# Fitting a minibinder to a TrmB family regulator

The target, from a TrmB family transcriptional regulator of Halobacteria: MPDAVQKQLGDERECEGLLDCMFGMNELDRAVFRLLAESSEPLTVDHVAKFIGKERTTAYRSVKRLEEAGVAVQEQESCPKGGYHHVYRVSDPDEIANELQRMLNQWYAETGQLIQEFRDTYVKDRSSE

The starting 66-residue minibinder: SKEDMKRLKKIYRSMSQEIKDLMKYLRKNFPGISEEKYEKIEKKAWKDLRKIMTKLWALSYLKNLQ

The predicted pose of the binder on its target:
């Protein structure tokens, strides 16, 4: 769907709208990330929900978005009476940096593949131009 | 911090402009590729950029927490 609201030209207004659009996280997700980062221990979804004042399902979706973005990690915590449940913490900064480097390398590789597709098509089209 | 956020915005502007320029160039000069394929490639590029920015933001935040 085209988004005419995103037609922005360079100035500080454009940068402020840019800030709202440039992350794959909403403000709730950022608040959840800060909670996890400031906690001395991994947290359950129920703890997150209580802290942000939202329903459990809303908190769950937020932690899963952070996990998908690669900045939070799910762990299993054993219960003293048996069984276990899921807890979440921020990813180690080294792990975040490693994944970031891998994504940049992948961007390089994917761009190279596009250039090669261009060269293959360009060579075919040169004889008719 | 405000300085870190300015750096993140600068990185975003640069990378987003490169995506736009590349896609415009390829569409114009690569007529054998379907528009559906271009839209898929472009959508993935924007999704990846947002993940990159999220990771950069997270690292910036964790740095300032110390």
């Amino acid at each position: 769907m085209p988004d005419a609201v995103q037609k922005q030209l360079g100035d500080e207004r454009e940068c402020e709208g840019l800030l709202d659009c440039m992350f794959g996280m909403n403000e709730l997700d950022r608040a959840v990330f800060r909670l996890l980062a400031e906690s001395s221990e991994p947290l359950t979804v129920d703890h997150v929900a209580k802290f942000i004042g939202k329903e459990r399902t809303t908190a769950y979706r937020s932690v899963k978005r952070l996990e998908e973005a690669g900045v939070a990690v799910q762990e299993q915590e054993s219960c003293p009476k048996g069984g276990y449940h899921h807890v979440y913490r921020v990813s180690d900064p080294d792990e975040i940096a490693n994944e970031l480097q891998r994504m940049l390398n992948q961007w390089y590789a994917e761009t190279g593949q596009l250039i090669q597709e261009f060269r293959d098509t360009y060579v075919k089209d040169r004889s008719s131009e | 911090s405000k300085e870190d956020m300015k750096r993140l915005k600068k990185i975003y502007r640069s990378m987003s402009q490169e995506i736009k320029d590349l896609m415009k160039y390829l569409r114009k000069n690569f007529p054998g590729i379907s528009e559906e394929k271009y839209e898929k490639i472009e959508k993935k590029a924007w999704k990846d950029l947002r993940k990159i920015m999220t990771k950069l933001w997270a690292l910036s935040y964790l740095k300032n927490l110390q």

The site was mostly helical. The binder's first helix ran from target Leu19 and Met22 past target Trp107 to target Phe118. Its second crossed target Met103 and Leu100 toward target Phe33 and Glu38. Residues not marked as the target's belong to the binder.

All structures and outcomes here were computed, and no experiment backs them. Each round altered the best design so far, called the template.

## The binder's loop and the target's Phe23 region

Round 1 changed proline 31 to isoleucine, which seemed to leave predicted complex formation unaffected. Neither side chain made steady contact with the target from this loop position, and the starting design remained the template.

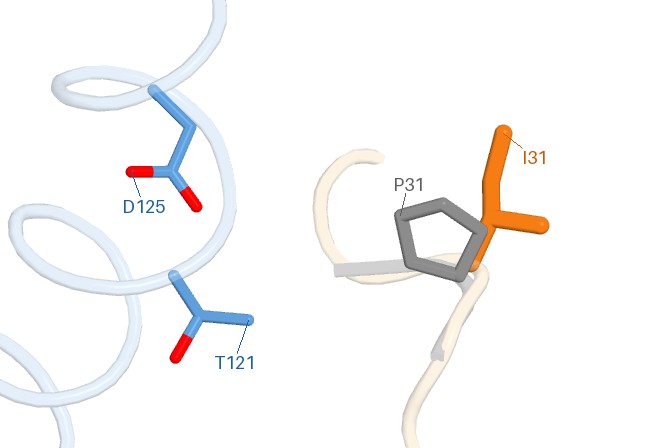
Proline 31 to isoleucine, with the old side chain gray, the new one orange, and target Thr121 and Asp125 blue. Each close-up shows one of several predicted models, with close polar atoms joined by dashes; the description keeps to bonds found in a majority of the models.

With leucine 8 to methionine, lysine 37 to glutamate and arginine 50 to lysine in round 2, binding was expected to increase. Met8 grazed target Met22 and Phe23, position 37 stayed off the interface, and Lys50 lay against target Phe23 as arginine had. Thr54 gained a hydrogen bond to the backbone of target Gly24. No single change could be credited, and all three entered the template.

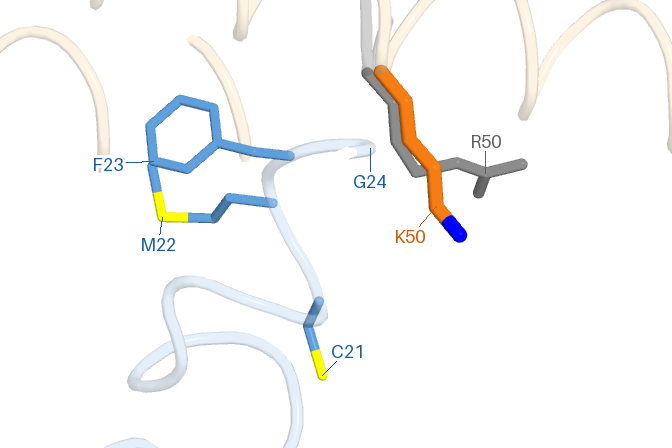
Arginine 50 to lysine, beside target Met22, Phe23 and Gly24.

Round 3, tryptophan 57 to isoleucine and tyrosine 61 to tryptophan: a far worse predicted binder. Trp57 had spanned target Phe23, Met25, Arg30 and Phe33, but the smaller isoleucine reached only the first. Trp61 picked up the others while abandoning tyrosine's contacts with target Arg34 and Ala37 and its hydrogen bond to target Glu38. One aromatic residue apparently could not do the work of the original pair.

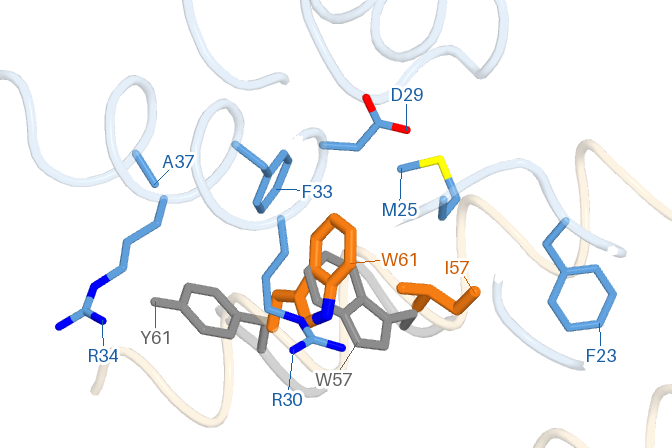
Tryptophan 57 to isoleucine and tyrosine 61 to tryptophan, with target Phe23, Arg30 and Phe33.

Introducing lysine 44 to histidine and methionine 53 to tryptophan in round 4 sharply lowered predicted affinity. His44 lost a faint contact with target Glu110, while Trp53 kept target Phe23 but lost target Met22. Leu49 and Trp57 also lost contacts, suggesting that a rigid ring in place of flexible methionine may have disturbed its neighbors.

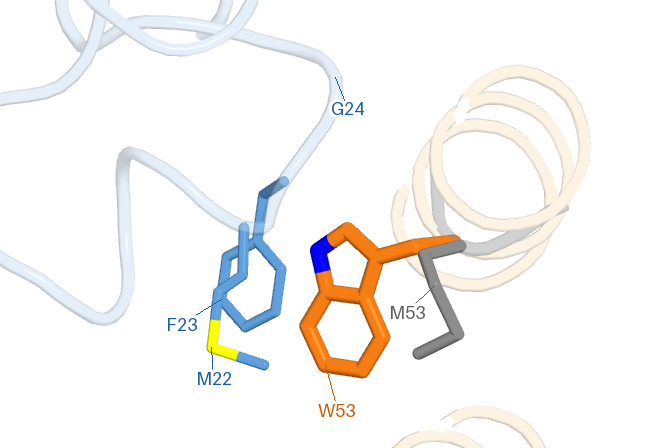
Methionine 53 to tryptophan, beside target Met22, Phe23 and Gly24.

## Along both binder helices

Round 5 tried glutamate 18 to phenylalanine and leucine 49 to phenylalanine, and the prediction was reduced binding. Phe18 settled against target Thr111, where glutamate had only brushed target Trp107 and Tyr108. Phe49 lost leucine's packing on target Trp107, a loss that may have outweighed the gain.

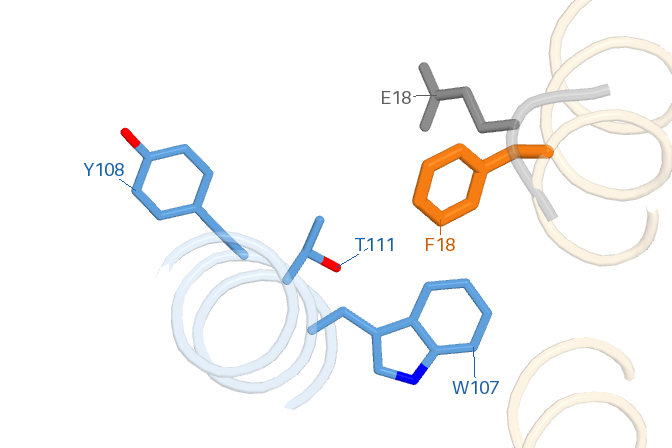
Glutamate 18 to phenylalanine, with target Trp107, Tyr108 and Thr111.

The round 6 variant, with leucine 22 to phenylalanine, alanine 58 to methionine and leucine 62 to phenylalanine, showed greatly reduced modelled binding. Phe22 rested on target Leu114, Phe62 kept leucine's partners, and Met58 extended alanine's reach to target Ser91, Pro93 and Ile96. However, Leu65 left the target, and Lys51 lost its salt bridge to target Glu68. The combined bulk may have unseated the second helix.

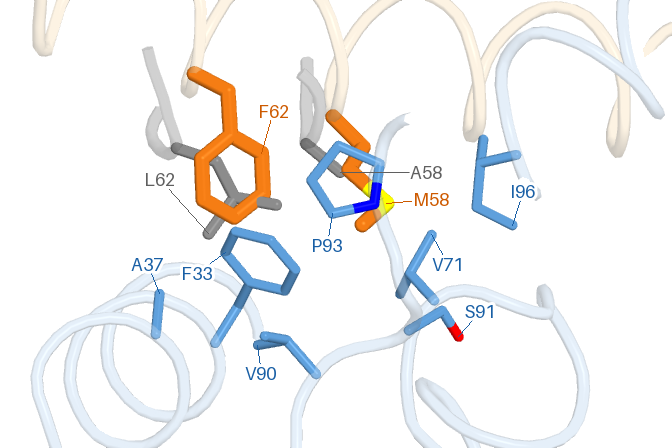
Alanine 58 to methionine and leucine 62 to phenylalanine, among target Phe33, Val71 and Pro93.

Relative to the template, tyrosine 12 to phenylalanine in round 7 seemed to leave predicted complex formation as it was. Both rings lay against target Met22, so the hydroxyl was probably dispensable. The template kept tyrosine.

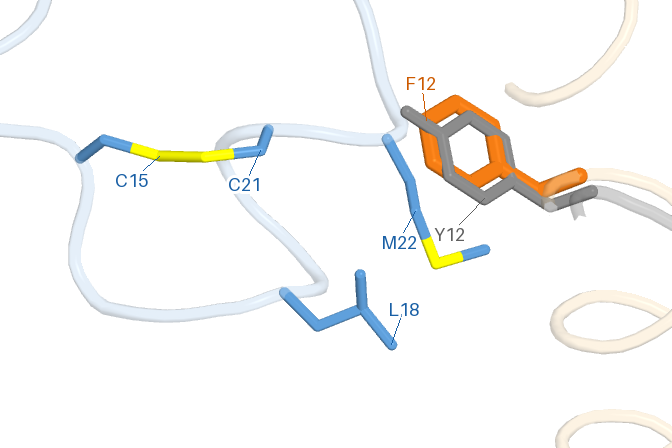
Tyrosine 12 to phenylalanine, near target Leu18 and Met22.

With asparagine 29 to leucine and leucine 59 to tyrosine in round 8, binding was expected to stay level. Leu29 gave up contacts with target Phe118 and Tyr122, and Tyr59 held target Pro93 and Ala97 but lost target Ile96. New packing of Ile33 and Tyr38 against target Phe118 may have compensated. Neither change was kept.

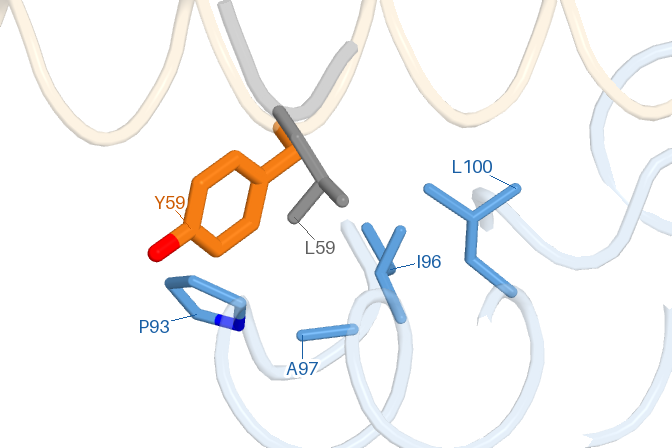
Leucine 59 to tyrosine, with target Pro93, Ile96 and Ala97.

Round 9, lysine 55 to leucine and leucine 56 to alanine: a better predicted binder. Leu55 stayed on target Ile96, Glu99 and Leu100, though it lost target Met103 and a hydrogen bond to the backbone of target Ala69. Ala56 only skimmed target Leu100, where leucine had packed. This largely nonpolar patch may suit an uncharged side chain at 55, but the two effects were not separated. Both changes joined the template.

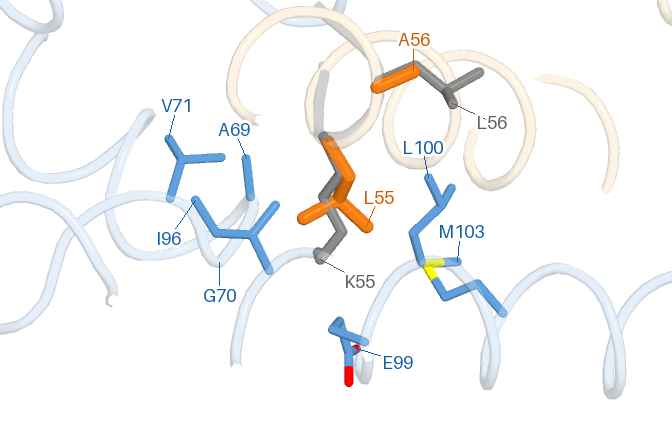
Lysine 55 to leucine and leucine 56 to alanine, with target Ala69, Ile96 and Leu100.

Introducing tyrosine 12 to alanine and leucine 62 to methionine in round 10 lowered computed affinity. Ala12 lost the ring's contacts with target Leu18 and Met22, whereas Met62 kept target Phe33 and Pro93 and added target Val90. The missing ring was a plausible cause, although packing around target Phe118 also thinned.

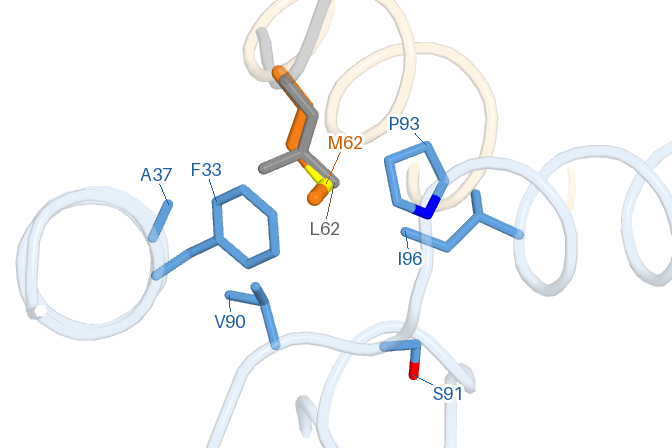
Leucine 62 to methionine, among target Phe33, Val90 and Pro93.

Round 11 tried methionine 15 to phenylalanine and leucine 62 to isoleucine, and the prediction was weaker binding. Phe15 retained target Trp107 but lost target Leu104, while Ile62 kept leucine's partners. Both replacements were hydrophobic, so shape probably mattered, but the contacts did not settle which change was responsible.

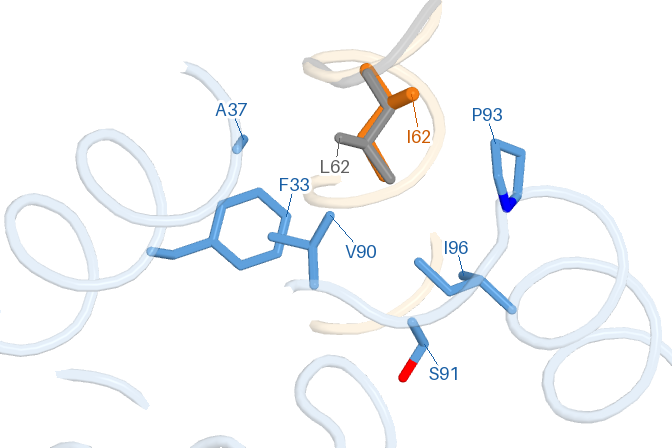
Leucine 62 to isoleucine, beside target Phe33 and Pro93.

## The target's Trp107 helix and the binder's tip

The round 12 variant, alanine 45 to arginine, showed improved predicted binding. From the second helix, alanine had hardly reached target Trp107. Arginine lay against it, hydrogen bonded to its backbone and to target Thr111, and formed a salt bridge with target Glu110. A long side chain with a positive tip seemed well matched to a ring beside an acid. Arg45 went into the template.

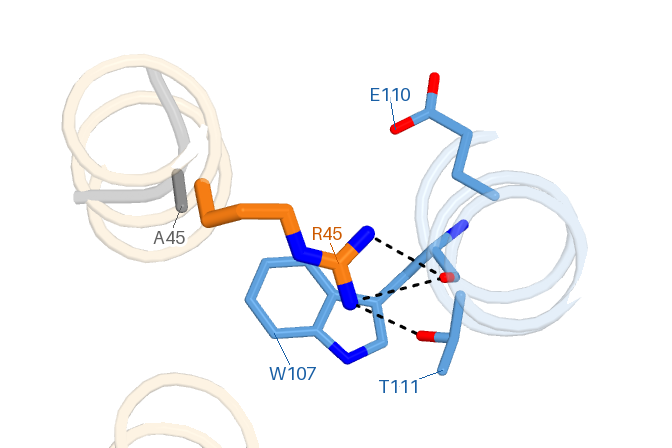
Alanine 45 to arginine, with target Trp107, Glu110 and Thr111.

Relative to that template, isoleucine 41 to leucine and leucine 65 to tyrosine in round 13 seemed to disfavor modelled complex formation. Leu41 preserved contacts with target Leu114 and Phe118. At the binder's tip, Tyr65 lost leucine's hold on target Ala37 and Glu38. The Arg45 salt bridge also disappeared, and either loss could have contributed.

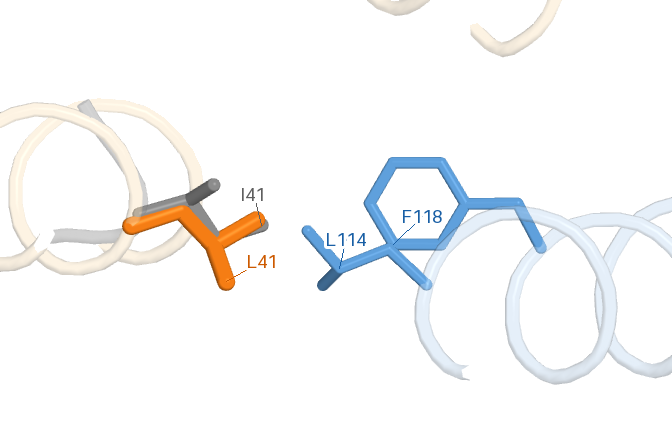
Isoleucine 41 to leucine, beside target Leu114 and Phe118.

With leucine 62 to phenylalanine alone in round 14, binding was expected to match the template, which stayed as it was. The ring added target Val90 and Ile96 to leucine's partners, but Leu65 came off the target, perhaps cancelling the gain. This suggested that Phe62 alone had not caused the large drop in round 6.

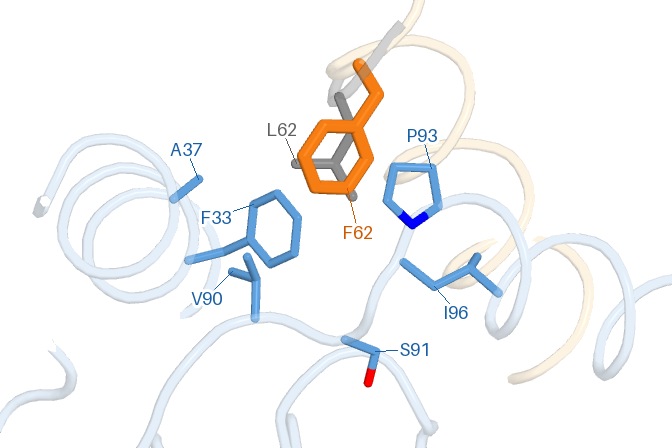
Leucine 62 to phenylalanine, among target Phe33, Val90, Pro93 and Ile96.

Round 15, leucine 55 to methionine and leucine 65 to alanine: a worse predicted binder. Met55 added target Met103 to the existing contacts, but the short Ala65 no longer reached target Ala37 or Glu38. Lys51 also lost a salt bridge to target Glu99, leaving more than one possible cause.

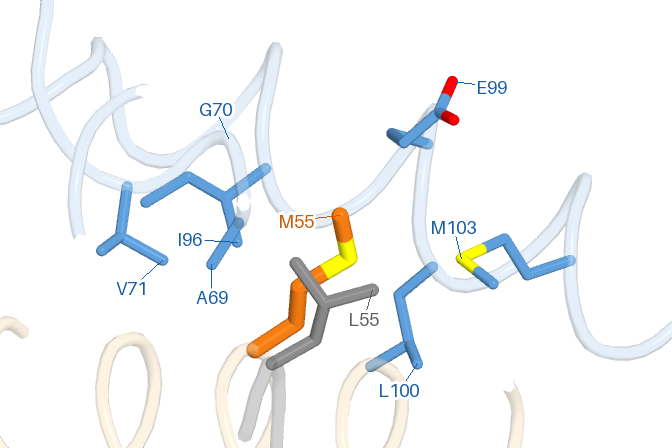
Leucine 55 to methionine, with target Ile96, Glu99, Leu100 and Met103.

Introducing methionine 15 to serine in round 16 lowered predicted affinity. Methionine had pressed against target Trp107 from the first helix, whereas serine scarcely met it. A small polar side chain probably covered too little of that broad ring.

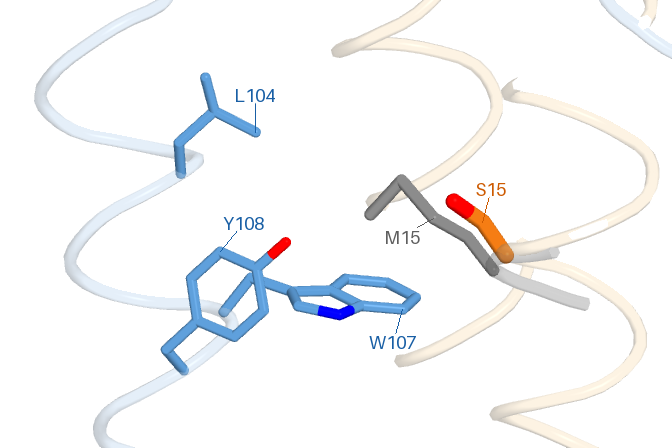
Methionine 15 to serine, near target Leu104, Trp107 and Tyr108.

Round 17 tried aspartate 48 to asparagine, and the prediction was essentially unchanged binding. Both residues sat against target Met103 and Trp107. The neutral amide removed a negative charge near target Glu110, so that repulsion had apparently cost little. Aspartate stayed.

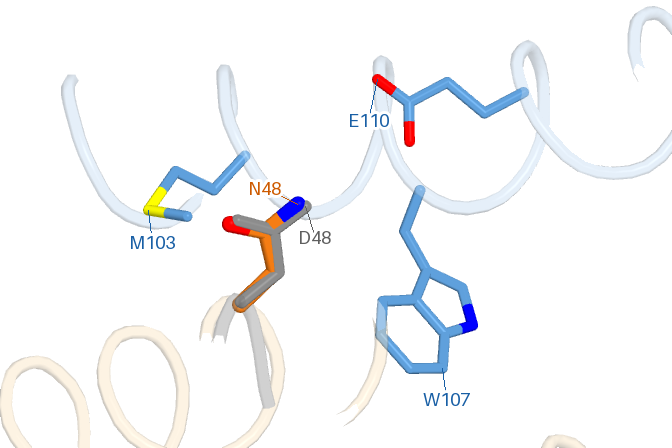
Aspartate 48 to asparagine, with target Met103, Trp107 and Glu110.

## The whole interface

The best design came from round 12 and carried Met8, Glu37, Arg45, Lys50, Leu55 and Ala56. It was predicted to be a far better binder than the start, with a confidently modelled interface.

Its sequence: SKEDMKRMKKIYRSMSQEIKDLMKYLRKNFPGISEEEYEKIEKKRWKDLKKIMTLAWALSYLKNLQ

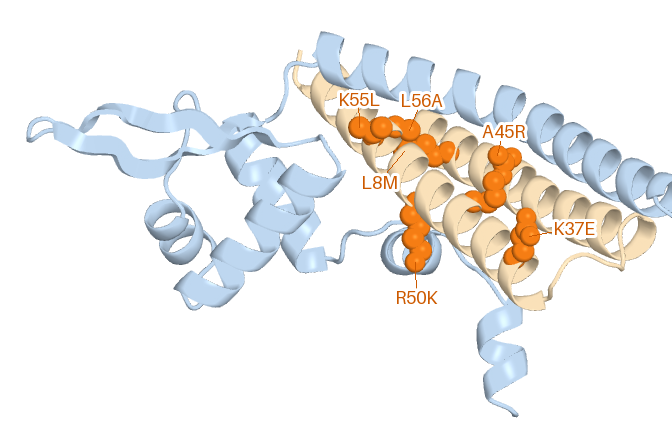
The final complex, with the target pale blue, the binder pale orange and the changed side chains as orange spheres.

The predictions favored a long hydrophobic face supported by polar contacts. Aromatic Trp57 and Tyr61 covered the surface around target Phe23 and Phe33, and a ring at 12 met target Met22. Met15, Leu49 and Ile52 surrounded target Trp107, while Phe30 and Ile41 lay against target Phe118. Leu55 paired with a small Ala56 suited the patch at target Leu100. Arginine at 45, reaching target Glu110 and Thr111, gave the only gain isolated to one change.

The predictions disfavored a small polar residue at 15. With less certainty, because these changes came in combinations, they also argued against removing the rings at 12 or 57, replacing Leu65, and adding bulk at 49, 53 or 58.